Editing an antibody against a DUF4279 domain

The target is a DUF4279 domain-containing protein from Actinomycetota. The site spans several strands, their neighbouring loops and the end of a helix. The binder is an antibody Fv, and every chain is numbered sequentially rather than by an antibody scheme. All structures and outcomes here are computed, and none has been confirmed by experiment.

Target sequence: MFDPGEIDSGRPWAQASLRIASEIMSAEAISDLLGLKPSNQRTSDGDPPFVVWMLESGLAPSAAVEDHLYILMERLNTAGPALSRLCETSTVEIWLSLSAGDRHRSAVLSHRVLGELGRLGIDLVLDAYPSGKH

Starting binder: VH: QVQLKQSGPGLVQPGGSLSITCTVSGFSLTDNSIHWVRQSPGKGLEWLGVINSYGSTHYNTPFTSRLSINKDNSKSQVFFKMNSLQSNDTAIYYCARGHFGLKQPLYYWGQGTLVTVSA VL: DIQMTQSPVILSVSPGERVSFSCRASQSVSRFLHWYQQRTNGSPRLLIKYGSYPVSGIPSRFSGSGSGTDFTLSINSVESEDIADYYCQQSYLHTYTFGAGTKLELK

Predicted structure:
Amino acid sequence: MFDPGEIDSGRPWAQASLRIASEIMSAEAISDLLGLKPSNQRTSDGDPPFVVWMLESGLAPSAAVEDHLYILMERLNTAGPALSRLCETSTVEIWLSLSAGDRHRSAVLSHRVLGELGRLGIDLVLDAYPSGKH
Amino acid sequence: QVQLKQSGPGLVQPGGSLSITCTVSGFSLTDNSIHWVRQSPGKGLEWLGVINSYGSTHYNTPFTSRLSINKDNSKSQVFFKMNSLQSNDTAIYYCARGHFGLKQPLYYWGQGTLVTVSA
Amino acid sequence: DIQMTQSPVILSVSPGERVSFSCRASQSVSRFLHWYQQRTNGSPRLLIKYGSYPVSGIPSRFSGSGSGTDFTLSINSVESEDIADYYCQQSYLHTYTFGAGTKLELK
Repeated sequence: MFDPGEIDSGRPWAQASLRIASEIMSAEAISDLLGLKPSNQRTSDGDPPFVVWMLESGLAPSAAVEDHLYILMERLNTAGPALSRLCETSTVEIWLSLSAGDRHRSAVLSHRVLGELGRLGIDLVLDAYPSGKH
Repeated sequence: QVQLKQSGPGLVQPGGSLSITCTVSGFSLTDNSIHWVRQSPGKGLEWLGVINSYGSTHYNTPFTSRLSINKDNSKSQVFFKMNSLQSNDTAIYYCARGHFGLKQPLYYWGQGTLVTVSA
Repeated sequence: DIQMTQSPVILSVSPGERVSFSCRASQSVSRFLHWYQQRTNGSPRLLIKYGSYPVSGIPSRFSGSGSGTDFTLSINSVESEDIADYYCQQSYLHTYTFGAGTKLELK
């Protein structure tokens, strides 16, 4: 699980993942439906249990925001029907975690990526960290 | 065993502030969201807002200017504060557990806190 | 906001009868619709999640159906302990909304 405190060097960083939370499906069932192996999964101990299934972009934190998102879209290229089924009772999101580091910075979220998220019915969660201020 | 225990009832003057503490046990605030819902004869059940497991908040639009939700994960407490109360804010206020803060139902509810705003 | 319309306002039935509660959303909520029971002086209690999935510990006489905009809660044989108010609630958007409720009473 990503912890921004472990990378707080004052430099910009980004991390992106597909996140699926379900109170209906097991992690194995999600993997089978998508045809993908998760980077991380867990099932809560509580009643009722829920599953969190995550697939990270796999790129270094120094990679550009748009590259993180692009690689995830490529991995999901043929998963549209499976994602539509998951969205019926699961929360399906792209999590973009980022920090600008010590300086003001901009990143581009391309209309192609935003259009694909809209077509798939998937929300983008912008998880901004203010670390590295001077 | 899951429990949400709310601080006791309040009498608030018009224009005053309301504070309710929801103390939870049997689950972690780092894995679960806490929602706030009120119930009144005029409006029924009305969702007010949520604090998610990561500490981010979302408030129902009519309340954004006067509602603040905060938490202390280590004390297992969620703090609800609402300002500028008027008589139509008289209601029973509930905290309720959602899971990871995402599209999930409200599995467990506190006992409710009756708040009366005297005329 | 998504408006949740429940009908009827009051259901009066005899013990043992089948009863159905209706909930309509102003736009599709997919299956993100949940049903709650609230007895007098009690807090709401989750009965059915995601349109049709009973939660653990709920009597088997309760069932739910529907998706999209039209949802139904059913009790196949009403018992005296079922006297309560029943609410539907959508979670499709991150701003939750509830129906106005249906009161179940026995004749």

The starting design is the first running best. After light-chain Y50T, does it bind more or less avidly? Less avidly, the prediction says. Light-chain Tyr50, in CDR-L2, hydrogen-bonds to target Glu23 and lies against Ile24 and Thr89. The mutant has no reliable pose, but threonine is probably too short to span those residues.

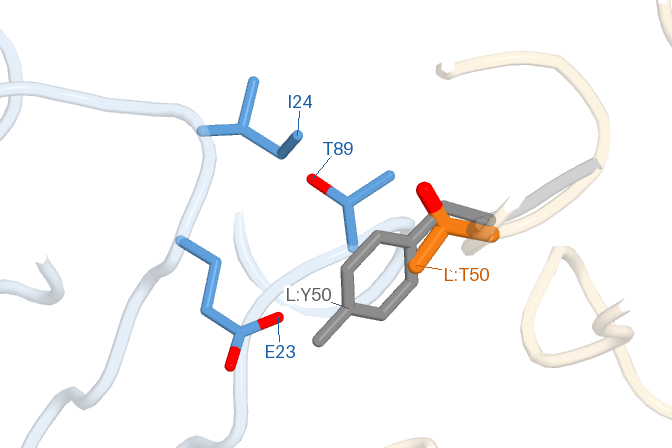
Light-chain Y50T laid onto the earlier pose by target Glu23, Ile24 and Thr89, with the old side chain gray, the new one orange and target residues blue. Throughout, dashed lines are the polar contacts of just the one model drawn; the text follows the consensus of the predictions, so the two can differ.

How do heavy-chain D31L and light-chain R31Y alter the interaction? It is predicted to weaken. Heavy-chain Asp31, in CDR-H1, forms a salt bridge with target Arg42, while light-chain Arg31, in CDR-L1, rests on target Glu88 and Thr89. Each edit removes a charge that complements its surroundings, but this mutant cannot be placed with confidence, and either could be responsible.

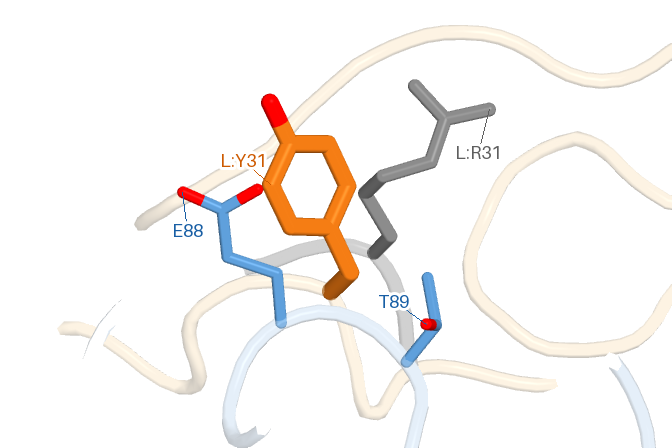
Light-chain R31Y with target Glu88 and Thr89.

Is the effect of light-chain F32S and Y50H on affinity positive, negative or null? Negative, as modelled. Light-chain Phe32, in CDR-L1, covers the target's helix end from Cys87 to Ser90. Shrinking it and Tyr50 together plausibly removes too much contact surface, though the pose is too uncertain to show this.

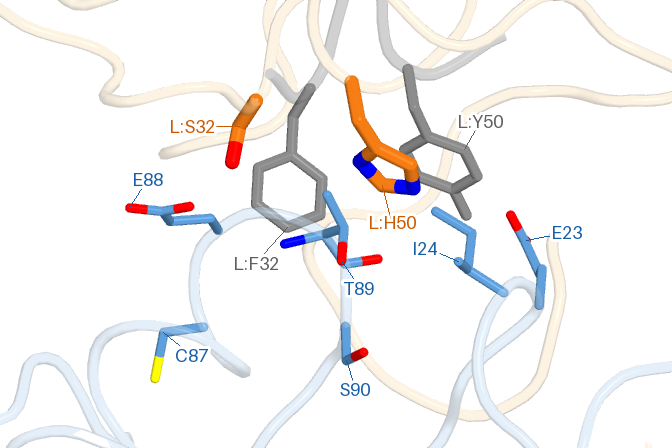
Light-chain Y50H and F32S with target Glu23, Ile24 and Cys87 through Ser90.

Is binding better after light-chain F32K, or not? Yes, it is predicted to be far better. Where phenylalanine only packed, lysine hydrogen-bonds to the backbone of target Cys87 and Ser90. Helix ends often expose carbonyl oxygens, so a donor long enough to reach them probably suits this spot. The mutant becomes the running best.

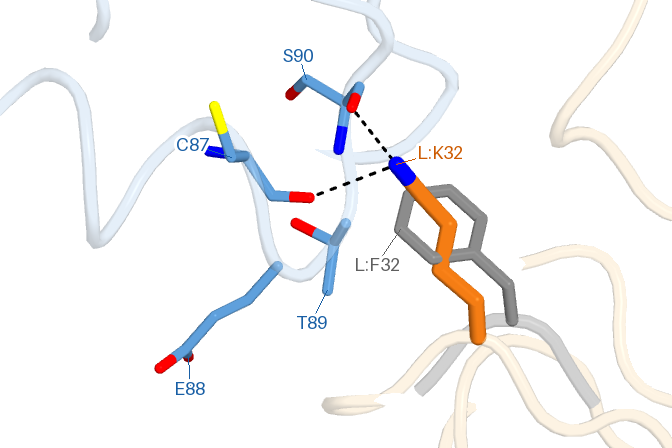
Light-chain F32K with target Cys87, Glu88, Thr89 and Ser90.

What do heavy-chain P105K and light-chain S30K do to binding? The computed effect is strongly negative. Heavy-chain Pro105, in CDR-H3, only grazes target Glu23; lysine forms a salt bridge with it, while heavy-chain Gln104 loses its packing there. In CDR-L1, Ser30 brushes target Glu88, and Lys30 finds no lasting partner. The contacts hardly explain so large a drop; perhaps proline helps shape its loop.

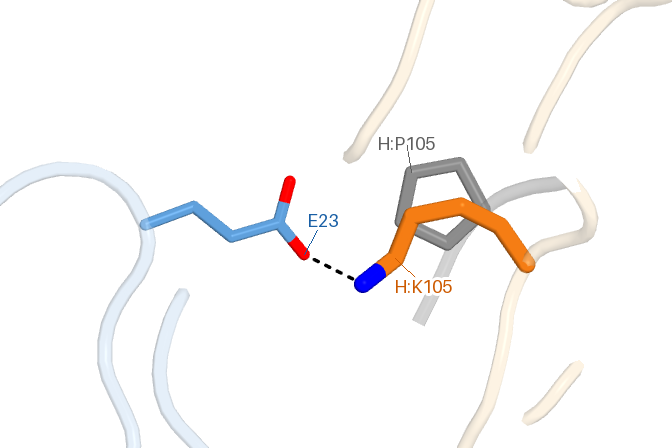
Heavy-chain P105K with target Glu23.

After heavy-chain Y107M and light-chain Y53V, does the binder hold more or less avidly? Much less avidly, in the model. Heavy-chain Tyr107, in CDR-H3, hydrogen-bonds to target Glu23 and packs against it and Pro48. Methionine, lacking a hydroxyl, keeps only Pro48. In CDR-L2, Val53 still meets target Ile24 as tyrosine did, so the loss at Glu23 is the likelier cause.

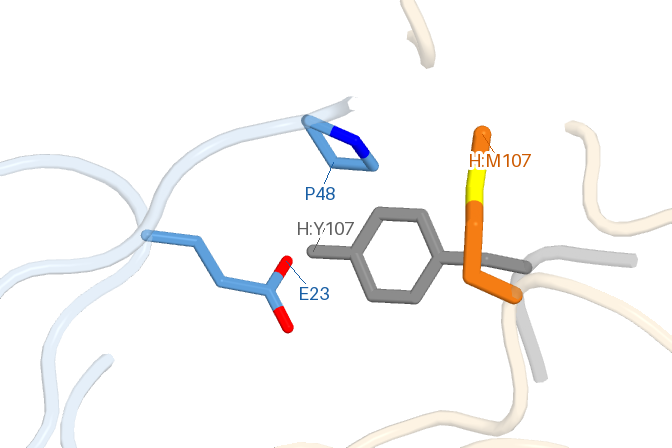
Heavy-chain Y107M with target Glu23 and Pro48.

How does heavy-chain Y108R change the interaction? It diminishes the predicted interaction. Heavy-chain Tyr108, in CDR-H3, hydrogen-bonds to target Asp47. Arginine has the right charge for that partner yet scarcely reaches it, and heavy-chain His99 and Gln104 lose their packing on target Glu23. Placement apparently matters more here than charge.

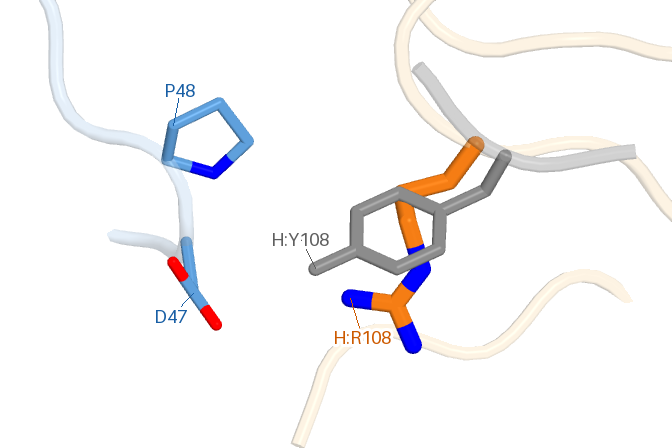
Heavy-chain Y108R with target Asp47 and Pro48.

Are heavy-chain Y54F and G101E positive, negative or null for affinity? Positive, by prediction. In CDR-H2, Phe54 gives up tyrosine's hydrogen bond to target Arg19 and its packing on Trp95. In CDR-H3, Glu101 replaces a glycine that had no stable contact, forming salt bridges with target Arg19 and Arg42 and touching Phe50. The pose shifts: heavy-chain Asp31 releases Arg42, and light-chain Arg31 gains a backbone hydrogen bond with target Glu88. An acid between arginines is the plausible benefit, though neither edit is tested alone. Both join the running best.

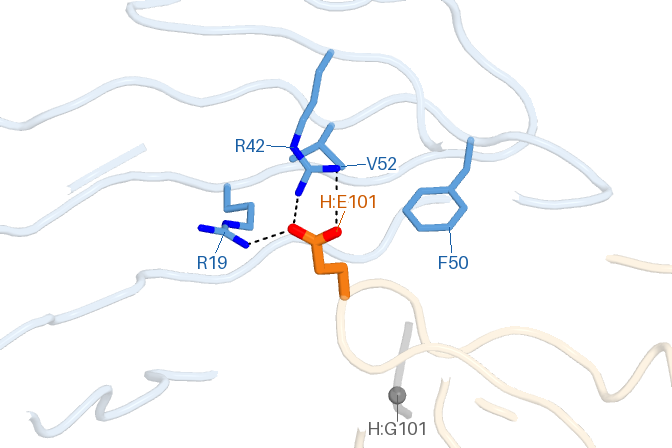
Heavy-chain G101E with target Arg19, Arg42, Phe50 and Val52, the old binder laid onto the new pose.

Is binding better after light-chain S30K and P54S? Better, the model suggests. Light-chain Ser30 now hydrogen-bonds to the backbone of target Cys87; lysine trades that for packing on Cys87 while staying against Glu88, whose charge it complements. Position 54, in CDR-L2, has no persistent target contact either way. Elsewhere, heavy-chain Lys103 gains a salt bridge with target Glu93, and Glu101 settles against target Val52. S30K earlier accompanied a decline, with another partner edit and pose, so its own share is unclear. Both edits are carried forward.

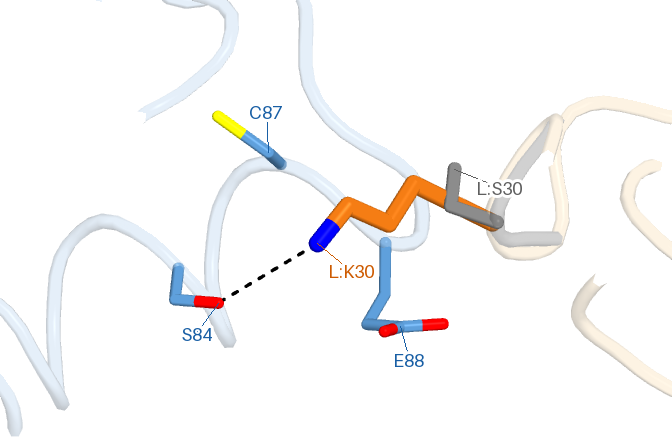
Light-chain S30K with target Ser84, Cys87 and Glu88.

What is the effect of heavy-chain Q104Y and Y108S on binding? Strongly negative, as computed. In CDR-H3, Tyr104 packs on target Glu23, which glutamine only skimmed, and hydrogen-bonds to Thr91. Ser108, however, loses tyrosine's hold on target Asp47. Heavy-chain Glu101 also leaves target Arg42 and comes near the like-charged Glu93, while Phe100 leaves target Trp95. The new contacts seem to come at the cost of the loop's wider fit.

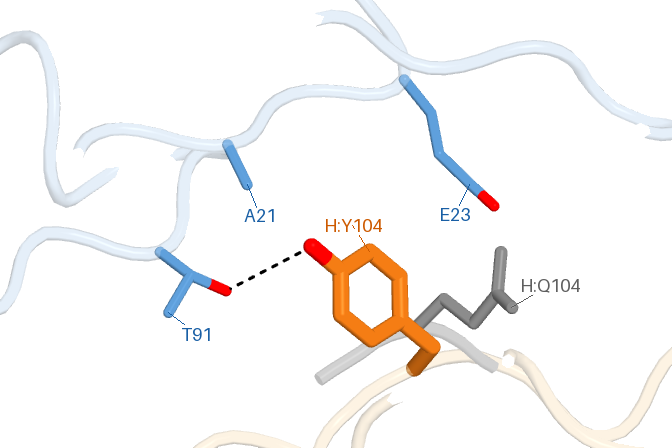
Heavy-chain Q104Y with target Ala21, Glu23 and Thr91.

After light-chain Y50N, is binding more or less avid? Less avid, in the prediction. Asparagine keeps none of tyrosine's contacts with target Glu23, Ile24 and Thr89. The pose shifts, bringing heavy-chain His99 onto target Asp47 and Pro48 but separating Phe100 from target Trp95 and Glu101 from target Arg42. As with threonine, polarity without reach appears insufficient.

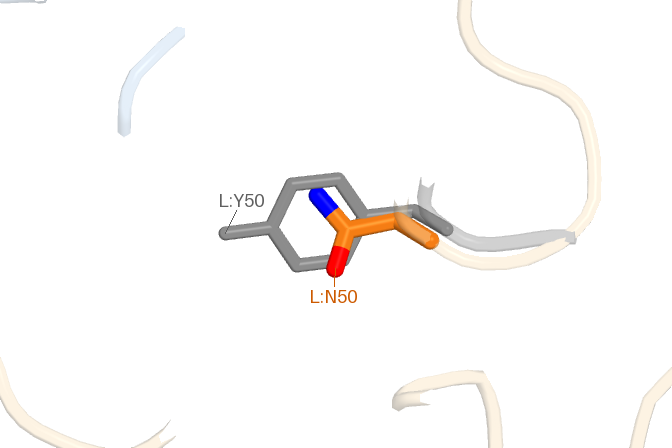
Light-chain Y50N, the old binder laid onto the new pose, with no target residue near enough to draw.

How does light-chain K32H alter the interaction? Predicted binding is about unchanged. Histidine retains lysine's hydrogen bonds to the backbone of target Cys87 and Ser90, although heavy-chain Lys103 loses its salt bridge with target Glu93. This suggests that donating to the helix end matters more than a full positive charge. The running best keeps lysine.

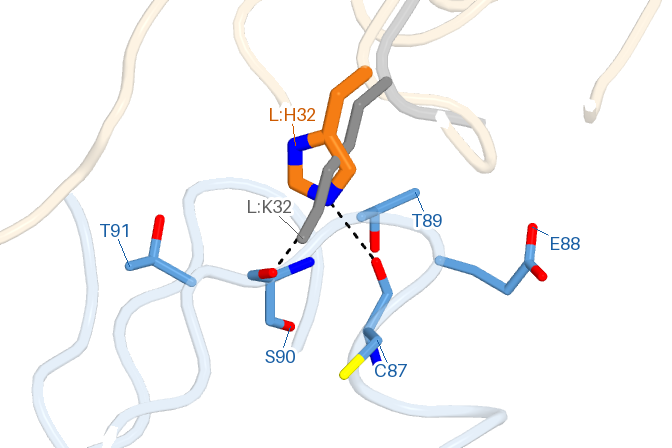
Light-chain K32H with target Cys87 through Thr91.

Do heavy-chain Y107H and light-chain Y53S have a positive, negative or null effect? The modelled effect is negative. Heavy-chain His107 preserves the hydrogen bond to target Glu23 and the contact with Pro48, but no longer packs on Glu23. Light-chain Ser53 all but loses target Ile24. Both smaller side chains cover less surface, and either may account for the decline.

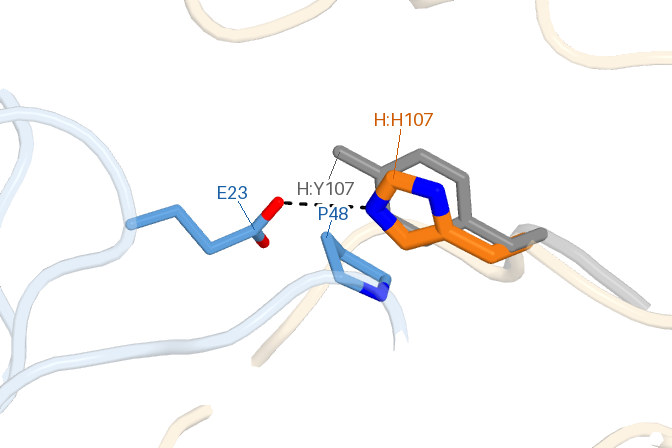
Heavy-chain Y107H with target Glu23 and Pro48.

Is binding better after heavy-chain Y107D and Y108V, or not? No, it is predicted to be far worse. Asp107 loses target Glu23 and barely reaches Pro48, while Val108 loses target Asp47. Heavy-chain Phe100 and Glu101 also come away from target Trp95 and Arg42. Removing the tyrosine hydroxyls and adding an acid near acidic residues probably unsettles CDR-H3.

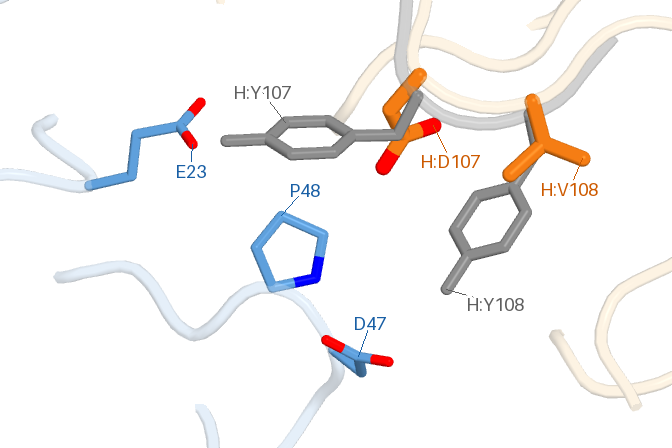
Heavy-chain Y107D and Y108V with target Glu23, Asp47 and Pro48.

What do light-chain K30H and K49N do to binding? Their computed effect is strongly negative. His30 keeps lysine's packing on target Cys87 and Glu88 and adds a hydrogen bond to the Cys87 backbone. But light-chain Lys49, a framework residue, forms a salt bridge with target Glu23 that asparagine cannot replace, and heavy-chain Glu101 loses target Arg19. Lys49 looks the costlier loss, though the pairing leaves that unproven.

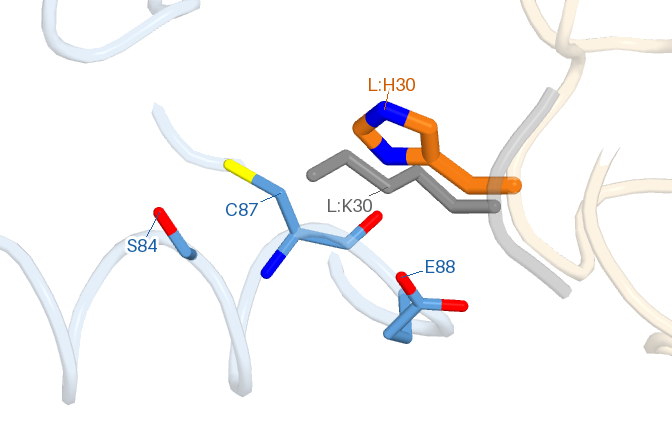
Light-chain K30H with target Ser84, Cys87 and Glu88.

After heavy-chain H99N and E101L, does the binder hold more or less avidly? Less avidly, the model indicates. In CDR-H3, Asn99 rests on target Phe50 as histidine did. Leu101 exchanges glutamate's salt bridges with target Arg19 and Arg42 for glancing contacts, and heavy-chain Lys103 loses target Glu93. The missing acid is the likelier explanation.

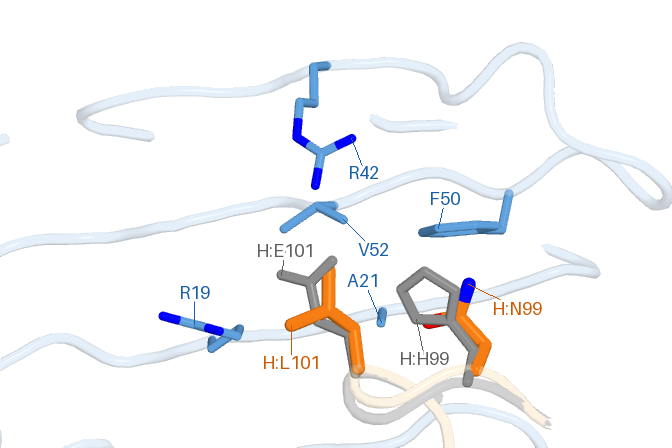
Heavy-chain E101L and H99N with target Arg19, Ala21, Arg42, Phe50 and Val52.

The best design overall carries heavy-chain Y54F and G101E with light-chain S30K, F32K and P54S. It has a confidently modelled interface and is predicted to bind far better than the start.

Final binder: VH: QVQLKQSGPGLVQPGGSLSITCTVSGFSLTDNSIHWVRQSPGKGLEWLGVINSFGSTHYNTPFTSRLSINKDNSKSQVFFKMNSLQSNDTAIYYCARGHFELKQPLYYWGQGTLVTVSA VL: DIQMTQSPVILSVSPGERVSFSCRASQSVKRKLHWYQQRTNGSPRLLIKYGSYSVSGIPSRFSGSGSGTDFTLSINSVESEDIADYYCQQSYLHTYTFGAGTKLELK

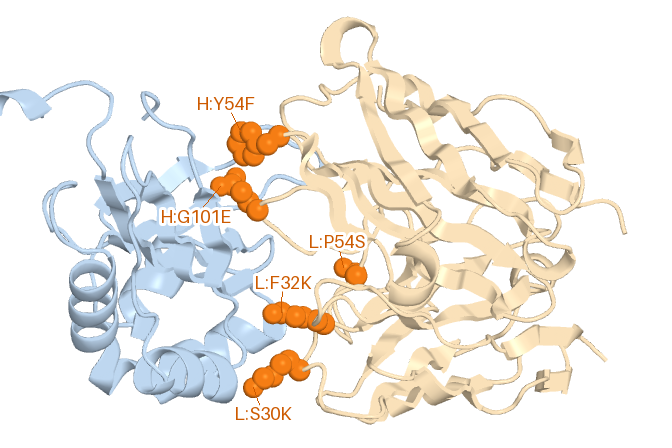
The whole final complex, with the target pale blue, the binder pale orange and side chains that differ from the start as orange spheres.

The predictions favor a binder that matches each part of this site. At the target's helix end, light-chain position 32 wants a donor that reaches the backbone of Cys87 and Ser90, either lysine or histidine, with basic residues at light-chain 30 and 31 beside Glu88. Target Glu23 is best met by light-chain Tyr50 and Lys49 and heavy-chain Tyr107, target Asp47 by heavy-chain Tyr108, and target Ile24 by a side chain large enough to pack on it at light-chain 53. Target Arg19 and Arg42 appear to want an acid at heavy-chain 101, flanked by Phe100 on target Trp95 and Lys103 against target Glu93 and Asp123.

The predictions argue against shortening the tyrosines at light-chain 50 and heavy-chain 107 and 108, neutralizing established salt bridges, or placing an acid near target Glu23. They also discourage adding a charge or bulk to CDR-H3 for one new contact when the loop's existing contacts suffer.